# Designing a minibinder against a WbqC-like protein

Target, a WbqC-like protein: MAGHQFENAILIESQYFPNIFYYKTLINSDILLIERYEHYQKMSFRNRCYVAGPNGRILLSVPLTHGKNQRTVVKDVKISYDEKWQDLHFKTLLSAYRRSPWFEYFEDQLAALFSQKFTYLLDWNMACFEWVNKRINVTTPVSLTESYRGASELEAGITDMRGTLLPANMESYGEQLPGYTQVFGERTGFLPNLSILDLLFNEGKNCLAHLK

Starting binder: DDDEERFIRDLERELRAAIDKLNRAAGSSSSSAAGRASALQTIKSLIAIAALAGGRFSDDLTEEALFAVRQVGDHFDIDDDDVERHLKAMRSFQ

In silico complex, binder last:
């Protein structure tokens, strides 16, 4: 590492609007290192997230030109625009969160984000990530990796979290997170560890208090 | 006139029920083999309903159906070629 003495650095993949536990990890680390050179892995949050709806969780999935089984280096994975997925994701968020306390304040800015087309999944994920980080005032440094390194090649102080936060295990991390009021909570019960968007739209400027 | 309008309304109701079924499956915390099989059957129903409608569904409703198929394909790890074939079939009736 270029002479920096990080005590708690986290190495993890980029995700589409990462979940609350990912953000808890981010806020409580000295630096987040975003993996850029690993190969794409399916059944992960690299191209998808969960938000809350009136009948339970809603999956938002970004379509990829070469599908989910590709072995492409993640920085080179391309988004498919054969579907109007940005329109549908935004309409879903609008419908799901229009009654939340804070969605109205972010609506126009979110629409502007969803109007921008990106060729590469990593670039879209980073645009979404930075959009949220600015609005909840994340101060943790975030850096992209410059090469692929296996777990045995990492310096002391770097915790390898690549491939550990998965759809299959997301609920188990929810027990480490505080609850909050969700739009449909009385109907569905509390849905744990959803996309950070759920927390943002329900708690607004109080997001950081829930992450610490 | 009235019979045709009723027929399309009935098809829309059936399509929305199938879309709702797929959306619930994609939001589920598990991805069982039985759930996967049920989702594949529901996709076949969507395609059949779209064929009977012959392009008379709105663009928005059609996109909702395509979205539901994509979501469930990711949730159950349905083969990429199969998902793309289903999406193309539904688009072909617009």
């Amino acid at each position: 590492m270029a002479g920096h003495q990080f005590e708690n650095a986290i190495l993890i993949e980029s995700q589409y609007f990462p979940n609350i536990f990912y953000y808890k990890t981010l806020i409580n680390s000295d630096i987040l290192l975003i993996e850029r050179y690993e190969h794409y892995q399916k059944m992960s949050f690299r191209n998808r997230c969960y938000v809350a709806g009136p009948n339970g969780r809603i999956l938002l999935s970004v379509p990829l030109t070469h599908g989910k089984n590709q072995r492409t280096v993640v920085k080179d994975v391309k988004i498919s625009y054969d579907e109007k997925w940005q329109d549908l994701h935004f309409k879903t968020l609008l419908s799901a969160y229009r009654r939340s306390p804070w969605f109205e304040y972010f609506e126009d800015q979110l629409a502007a984000l969803f109007s921008q087309k990106f060729t590469y999944l990593l670039d879209w994920n980073m645009a979404c990530f930075e959009w949220v980080n600015k609005r909840i005032n994340v101060t943790t440094p975030v850096s992209l990796t410059e090469s692929y390194r296996g777990a045995s090649e990492l310096e002391a102080g770097i915790t390898d979290m690549r491939g550990t936060l998965l759809p299959a295990n997301m609920e188990s991390y929810g027990e480490q997170l505080p609850g909050y009021t969700q739009v449909f909570g009385e109907r569905t019960g509390f849905l744990p560890n959803l996309s950070i968007l759920d927390l943002l739209f329900n708690e607004g400027k109080n997001c950081l208090a829930h992450l610490k | 006139d009235d019979d045709e309008e009723r027929f399309i309304r009935d098809l829309e109701r059936e399509l929305r029920a199938a879309i709702d079924k797929l959306n619930r499956a994609a939001g589920s915390s598990s991805s069982s083999a039985a759930g996967r099989a049920s989702a594949l059957q529901t996709i076949k129903s969507l395609i059949a309903i779209a064929a009977l409608a012959g392009g008379r569904f709105s663009d928005d409703l059609t996109e909702e159906a395509l979205f539901a198929v994509r979501q469930v394909g990711d949730h159950f790890d349905i083969d990429d070629d199969d998902v793309e074939r289903h999406l193309k079939a539904m688009r072909s009736f617009q």

None of these binders was made or tested, so every structure and binding outcome described here is a prediction.

## The third helix and the contacts on either side

The first variant changed binder Asp60 to Glu, where the aspartate had formed a salt bridge with target Lys91. Predicted binding was reduced. The glutamate made no lasting contact, although binder Gln71 gained some with target Leu60 and Ser61. The extra methylene probably carried the charge out of position.

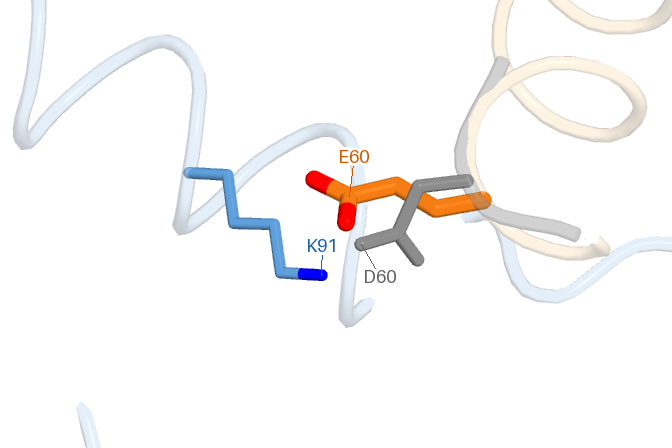
Asp60 to Glu near target Lys91, with the old side chain in gray, the new one in orange and target residues in blue. Here and below, any dashes link polar atoms that lie close in one sampled model; only those that persist from model to model count as bonds in the text.

Ser29 to Thr and Arg91 to Glu came together. The loop serine had grazed target Arg57 and Glu171, and the fourth-helix arginine had hydrogen-bonded to the backbone of target Asp82. This variant ranked far lower. Thr29 packed against both neighbours, but Glu91 found no stable partner and binder Asp60 lost its salt bridge. A negative charge near target Asp82 and Glu83 was a plausible cause, though neither substitution was tried alone.

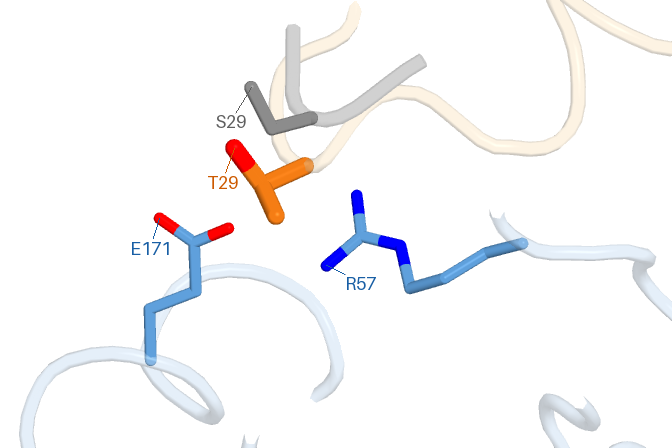
Ser29 to Thr beside target Arg57 and Glu171.

Binder Glu63, which lay against target Lys84 and Leu88, was shortened to Asp. Predicted affinity was essentially unchanged, and the parent sequence was kept. Asp63 reached only Leu88, and binder Arg70 slipped off target Pro63, while binder Gln71 gained packing that may have compensated.

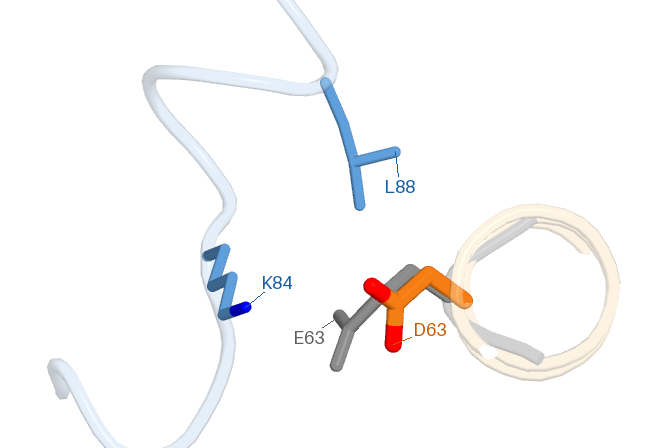
Glu63 to Asp beside target Lys84 and Leu88.

In the binder's fourth helix, Leu87 only brushed target Glu83. Changing it to Arg made the modelled interaction much weaker. No reliable bound arrangement emerged, so contacts could not explain the loss; the leucine may have supported the binder's own fold.

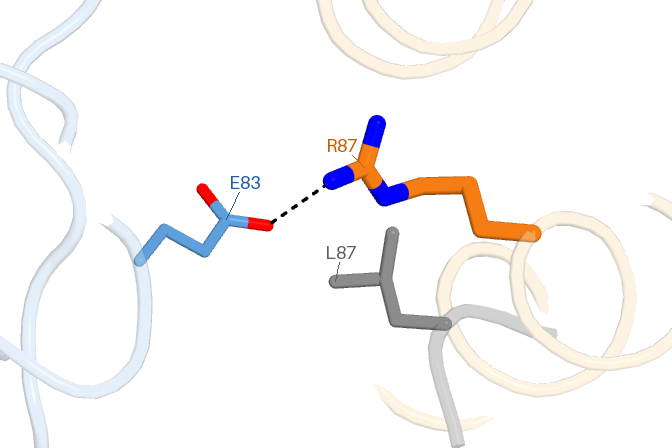
Leu87 to Arg near target Glu83.

Phe67 to Tyr added a hydroxyl to a third-helix ring that rested on target Leu88 and His89. Predicted binding improved, and this variant became the parent sequence. Tyr67 kept that packing, added target Trp85, and hydrogen-bonded to His89 and the backbone of target Ser61. Binder Gln71 also engaged Ser61. Tyrosine likely suited a site offering both nonpolar surface and polar partners.

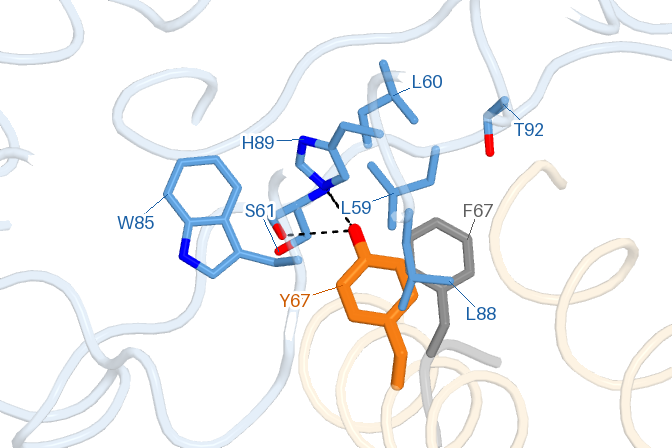
Phe67 to Tyr among target residues including Ser61, Trp85, Leu88 and His89.

The next variant combined Asp79 to Gly with Leu87 to Phe; the original residues had made only glancing contact with target Lys68 and Glu83, respectively. Predicted affinity fell sharply. Phe87 packed on Glu83 and new salt bridges appeared elsewhere, but Gly79 held no contact and binder Asp77 lost its packing on target Lys42 and Lys68. A looser loop or a crowded fourth helix could have been responsible.

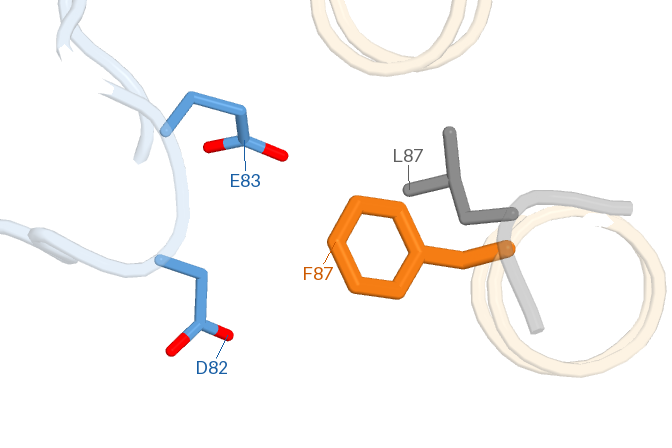
Leu87 to Phe near target Asp82 and Glu83.

Glu64 to Arg reversed the charge of a binder residue that scarcely reached target Leu88. The variant ranked worse. Arginine was just as marginal, so the contacts gave no explanation, though repulsion from nearby target Lys91 was possible.

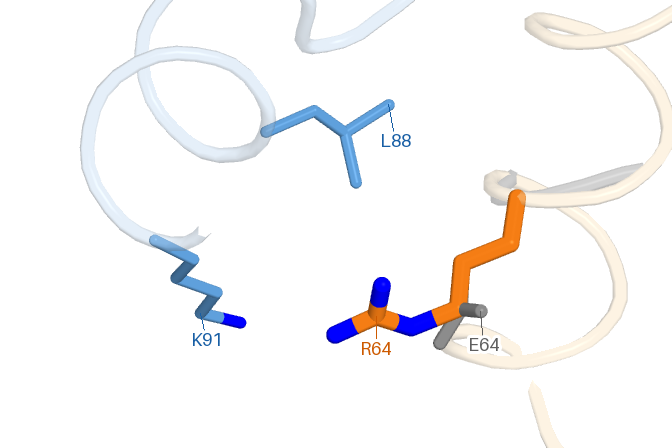
Glu64 to Arg near target Leu88 and Lys91.

Binder Gln71 had packed on target Leu59 and Ser61 and hydrogen-bonded to the backbone of each. With Gln71 to Val, the modelled interaction got stronger, and the substitution was carried forward. Valine kept only the Leu59 packing, while binder Ala26 gained a backbone hydrogen bond to target Tyr50 and binder Glu63 regained packing on target Lys84. A compact hydrocarbon apparently suited the leucine surface better than a flexible amide, despite the lost hydrogen bonds.

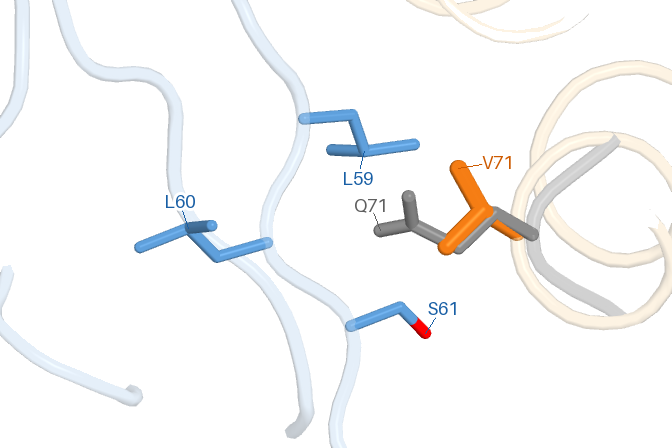
Gln71 to Val beside target Leu59, Leu60 and Ser61.

## The target's Lys68 loop and its surroundings

Asp80 to Glu lengthened a well-connected binder residue. The aspartate had packed on target Gly67, formed a salt bridge with Lys68, and hydrogen-bonded to the Lys68 and Asn69 backbone and the Asn69 side chain. Predicted affinity fell. Glu80 retained only the Gly67 packing, and binder Asp77 and Ile78 also lost contacts with Lys68. Since the charge was the same, the loop probably required aspartate's shorter reach.

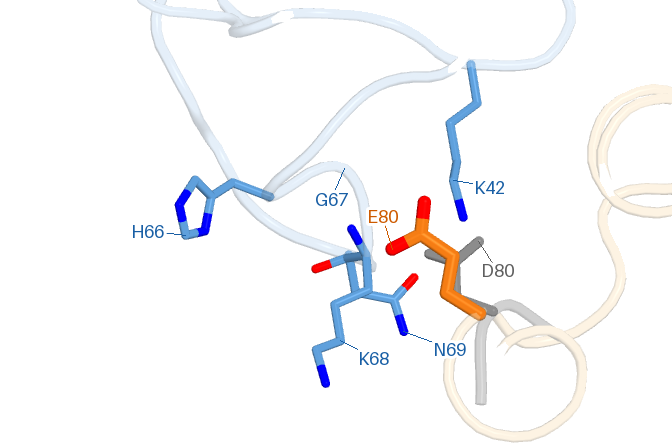
Asp80 to Glu beside target Gly67, Lys68 and Asn69.

Binder Arg70, which packed on target Pro63 and Glu83 and formed a salt bridge with the latter, was changed to Lys. Predicted binding was greatly reduced. Lysine preserved the Glu83 contacts but missed Pro63. Arginine's broad, flat guanidinium may have fitted better, although that packing had lapsed harmlessly in the Asp63 variant and hardly explained so large a drop.

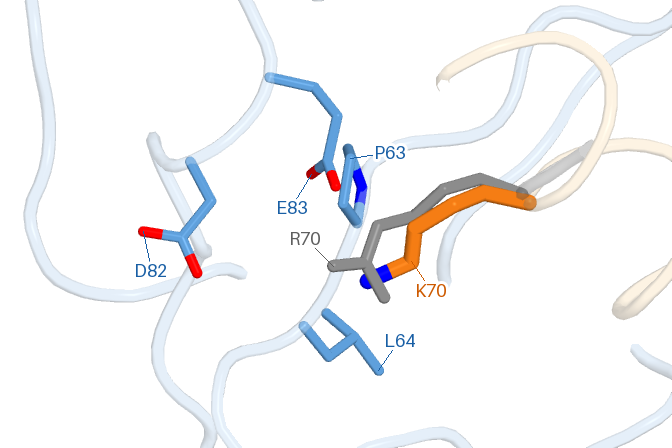
Arg70 to Lys beside target Pro63 and Glu83.

Glu64 to Phe and Gly73 to Met placed large hydrophobic groups where the binder had only skimmed target Leu88 and Lys68, respectively. The pair ranked far worse. The model produced no trustworthy complex, leaving it unclear whether either side chain obstructed docking or disturbed the helix.

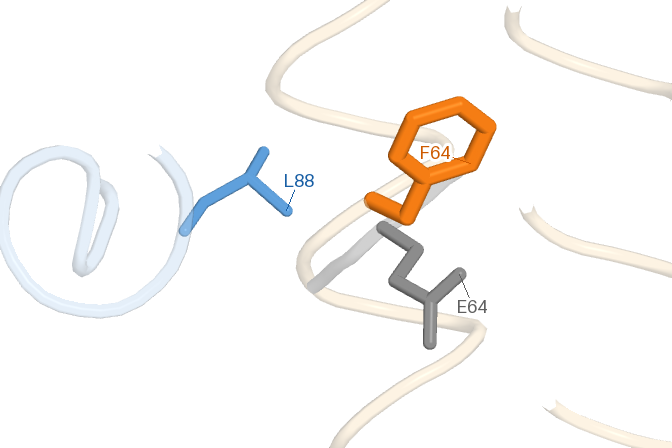
Glu64 to Phe near target Leu88.

Another variant made both Arg70 to His and Asp80 to His, altering the binder's links to target Pro63 and Glu83 and to the loop from Gly67 to Asn69. The modelled interaction got weaker. His70 packed on Pro63 and hydrogen-bonded to target Ser61, while His80 merely leaned on Lys68. Both positions lost their salt bridges, as might be expected of mostly neutral histidines, but their separate effects remained unknown.

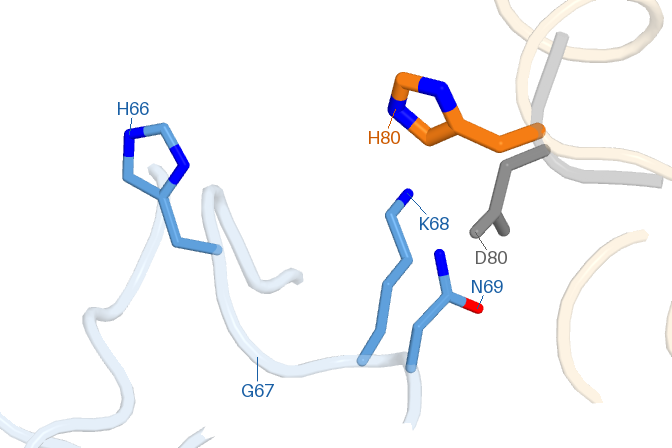
Asp80 to His beside target His66, Gly67, Lys68 and Asn69.

Asp80 to Gln put a neutral amide in place of the carboxylate that held target Lys68 and Asn69. This variant ranked lower. Gln80 packed on target His66 instead, and binder Glu84 came close to the like-charged target Asp82. As with Glu80 and His80, binder Ile78 lost its backbone hydrogen bond to Lys68, suggesting that aspartate helped position its neighbours too.

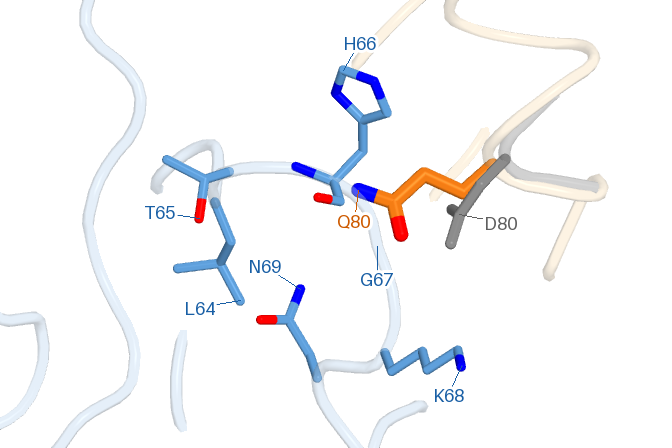
Asp80 to Gln beside the target loop from Leu64 to Asn69.

## The Arg57 patch and the surface from Glu83 to His89

Ser29 to Leu was paired with Glu63 to Gln. The serine had lightly touched target Arg57 and Glu171, and the glutamate had packed on target Lys84 and hydrogen-bonded to its backbone. Predicted affinity rose, and both substitutions entered the parent sequence. Leu29 spread across target Tyr50, Arg57, Met170 and Glu171. Gln63 kept the Lys84 contacts and added packing on target Glu83, while binder Asp59 gained a salt bridge to Lys84. Burying nonpolar surface and removing a negative charge beside Glu83 could each have helped.

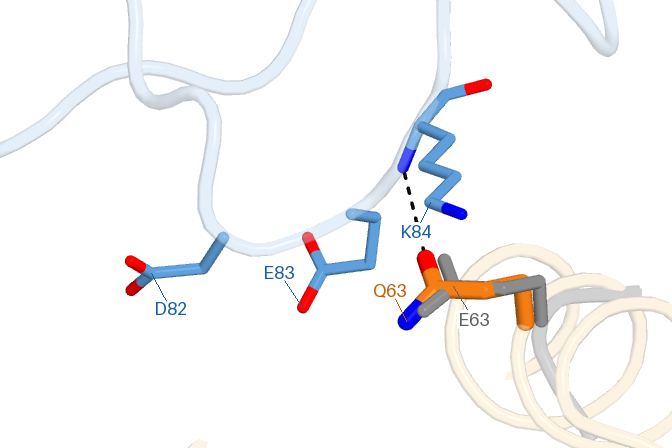
Glu63 to Gln beside target Asp82, Glu83 and Lys84.

Leu29 to Val then trimmed the side chain covering target Tyr50, Arg57, Met170 and Glu171. The variant ranked about level with the parent sequence, which kept leucine. Valine lost only the Tyr50 packing, and binder Ala26 regained its backbone hydrogen bond to that residue. The patch seemed to accept either aliphatic side chain.

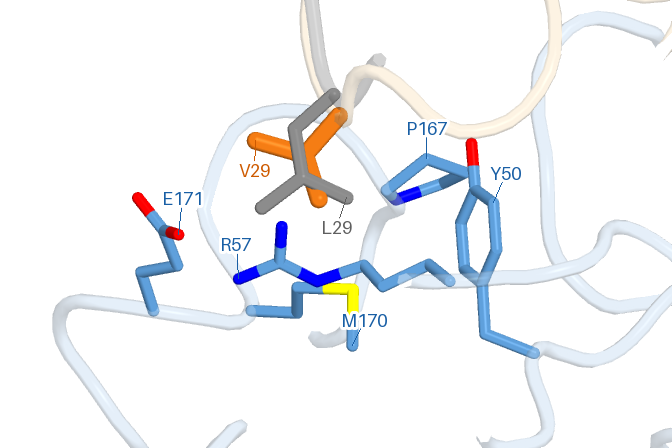
Leu29 to Val near target Tyr50, Arg57, Met170 and Glu171.

Binder Tyr67 had packed on target Trp85, Leu88 and His89, with hydrogen bonds to His89 and the Ser61 backbone. Changing it to Thr sent predicted affinity steeply down. Threonine touched only Leu88. Its hydroxyl probably could not reach those polar partners without the ring, and much of the packing was gone as well.

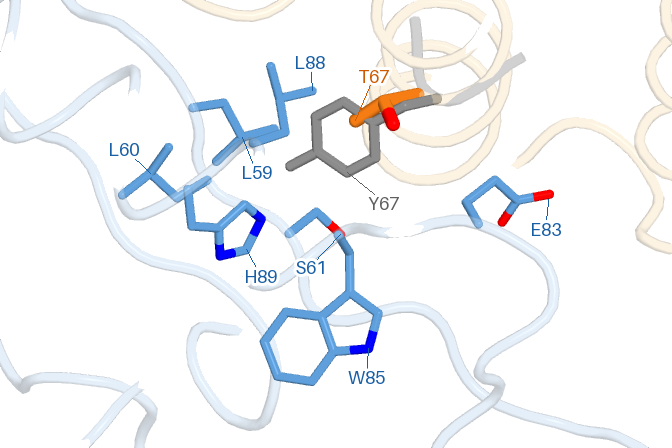
Tyr67 to Thr among target residues including Ser61, Trp85, Leu88 and His89.

## The first helix near target Asn55

Binder Arg24, in only faint contact with target Asn55, was changed to Ser. Predicted binding was about the same, and the parent sequence was retained. Serine made no persistent contact, suggesting that the arginine had contributed little.

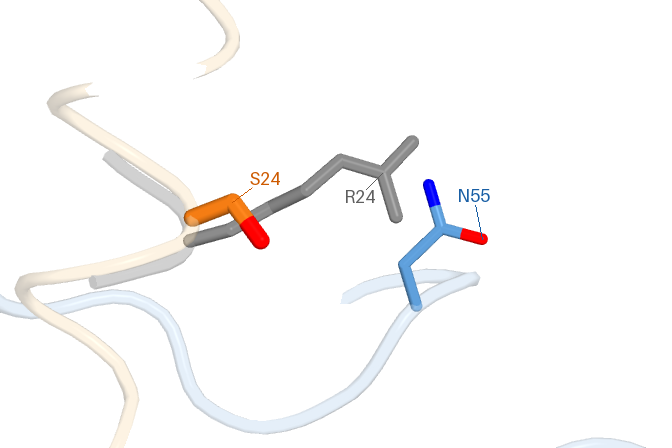
Arg24 to Ser near target Asn55.

Arg24 to Lys kept the positive charge at the same slight contact with target Asn55. The ranking again showed no real change, and arginine stayed. Lysine also found no regular partner, consistent with a peripheral position.

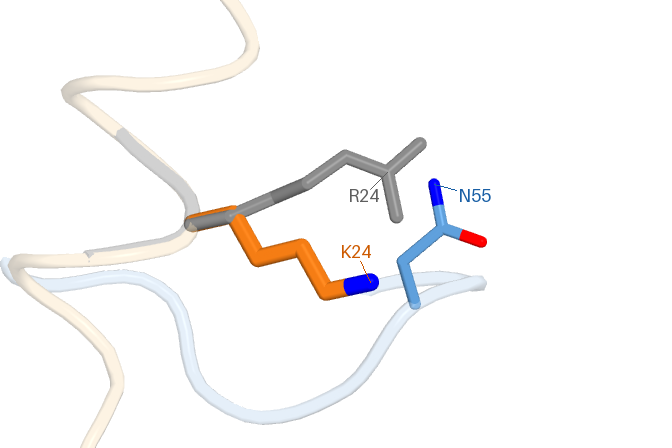
Arg24 to Lys near target Asn55.

## The assembled interface

The best design carried Ser29 to Leu, Glu63 to Gln, Phe67 to Tyr and Gln71 to Val. It ranked far above the starting binder, with a confidently predicted interface.

Its sequence: DDDEERFIRDLERELRAAIDKLNRAAGSLSSSAAGRASALQTIKSLIAIAALAGGRFSDDLTQEALYAVRVVGDHFDIDDDDVERHLKAMRSFQ

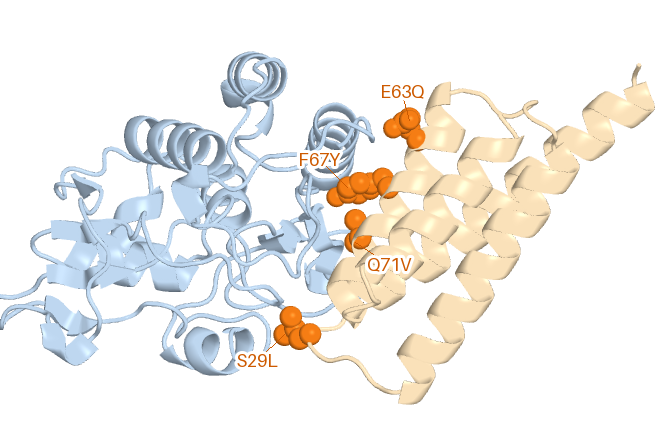
The whole final complex, with the target in pale blue, the binder in pale orange and side chains that differ from the start as orange spheres.

The predictions favored an interface centred on the binder's third helix. Position 67 did best with tyrosine, whose ring covered target Trp85, Leu88 and His89 while reaching polar partners. Position 71 favored a small hydrophobic group against target Leu59. Position 70 preferred arginine at target Pro63 and Glu83, and position 80 preferred aspartate at the target's Lys68 loop. Binder Asp74 and Asp77 also contacted the target but were never varied. Leucine or valine suited position 29 near target Arg57 and Met170, although the gain from Leu29 was never separated from that of Gln63. Position 24 was tolerant.

The predictions argued against lengthening Asp60 or Asp80, exchanging Arg70 for lysine, or removing the ring at 67, so matching charge or functional group alone was not enough. They also disfavored every variant that altered Glu64 or Leu87, or placed methionine at 73, glycine at 79 or glutamate at 91, though the last three were tried only in pairs. Slight contact with the target did not guarantee that a position was free to change.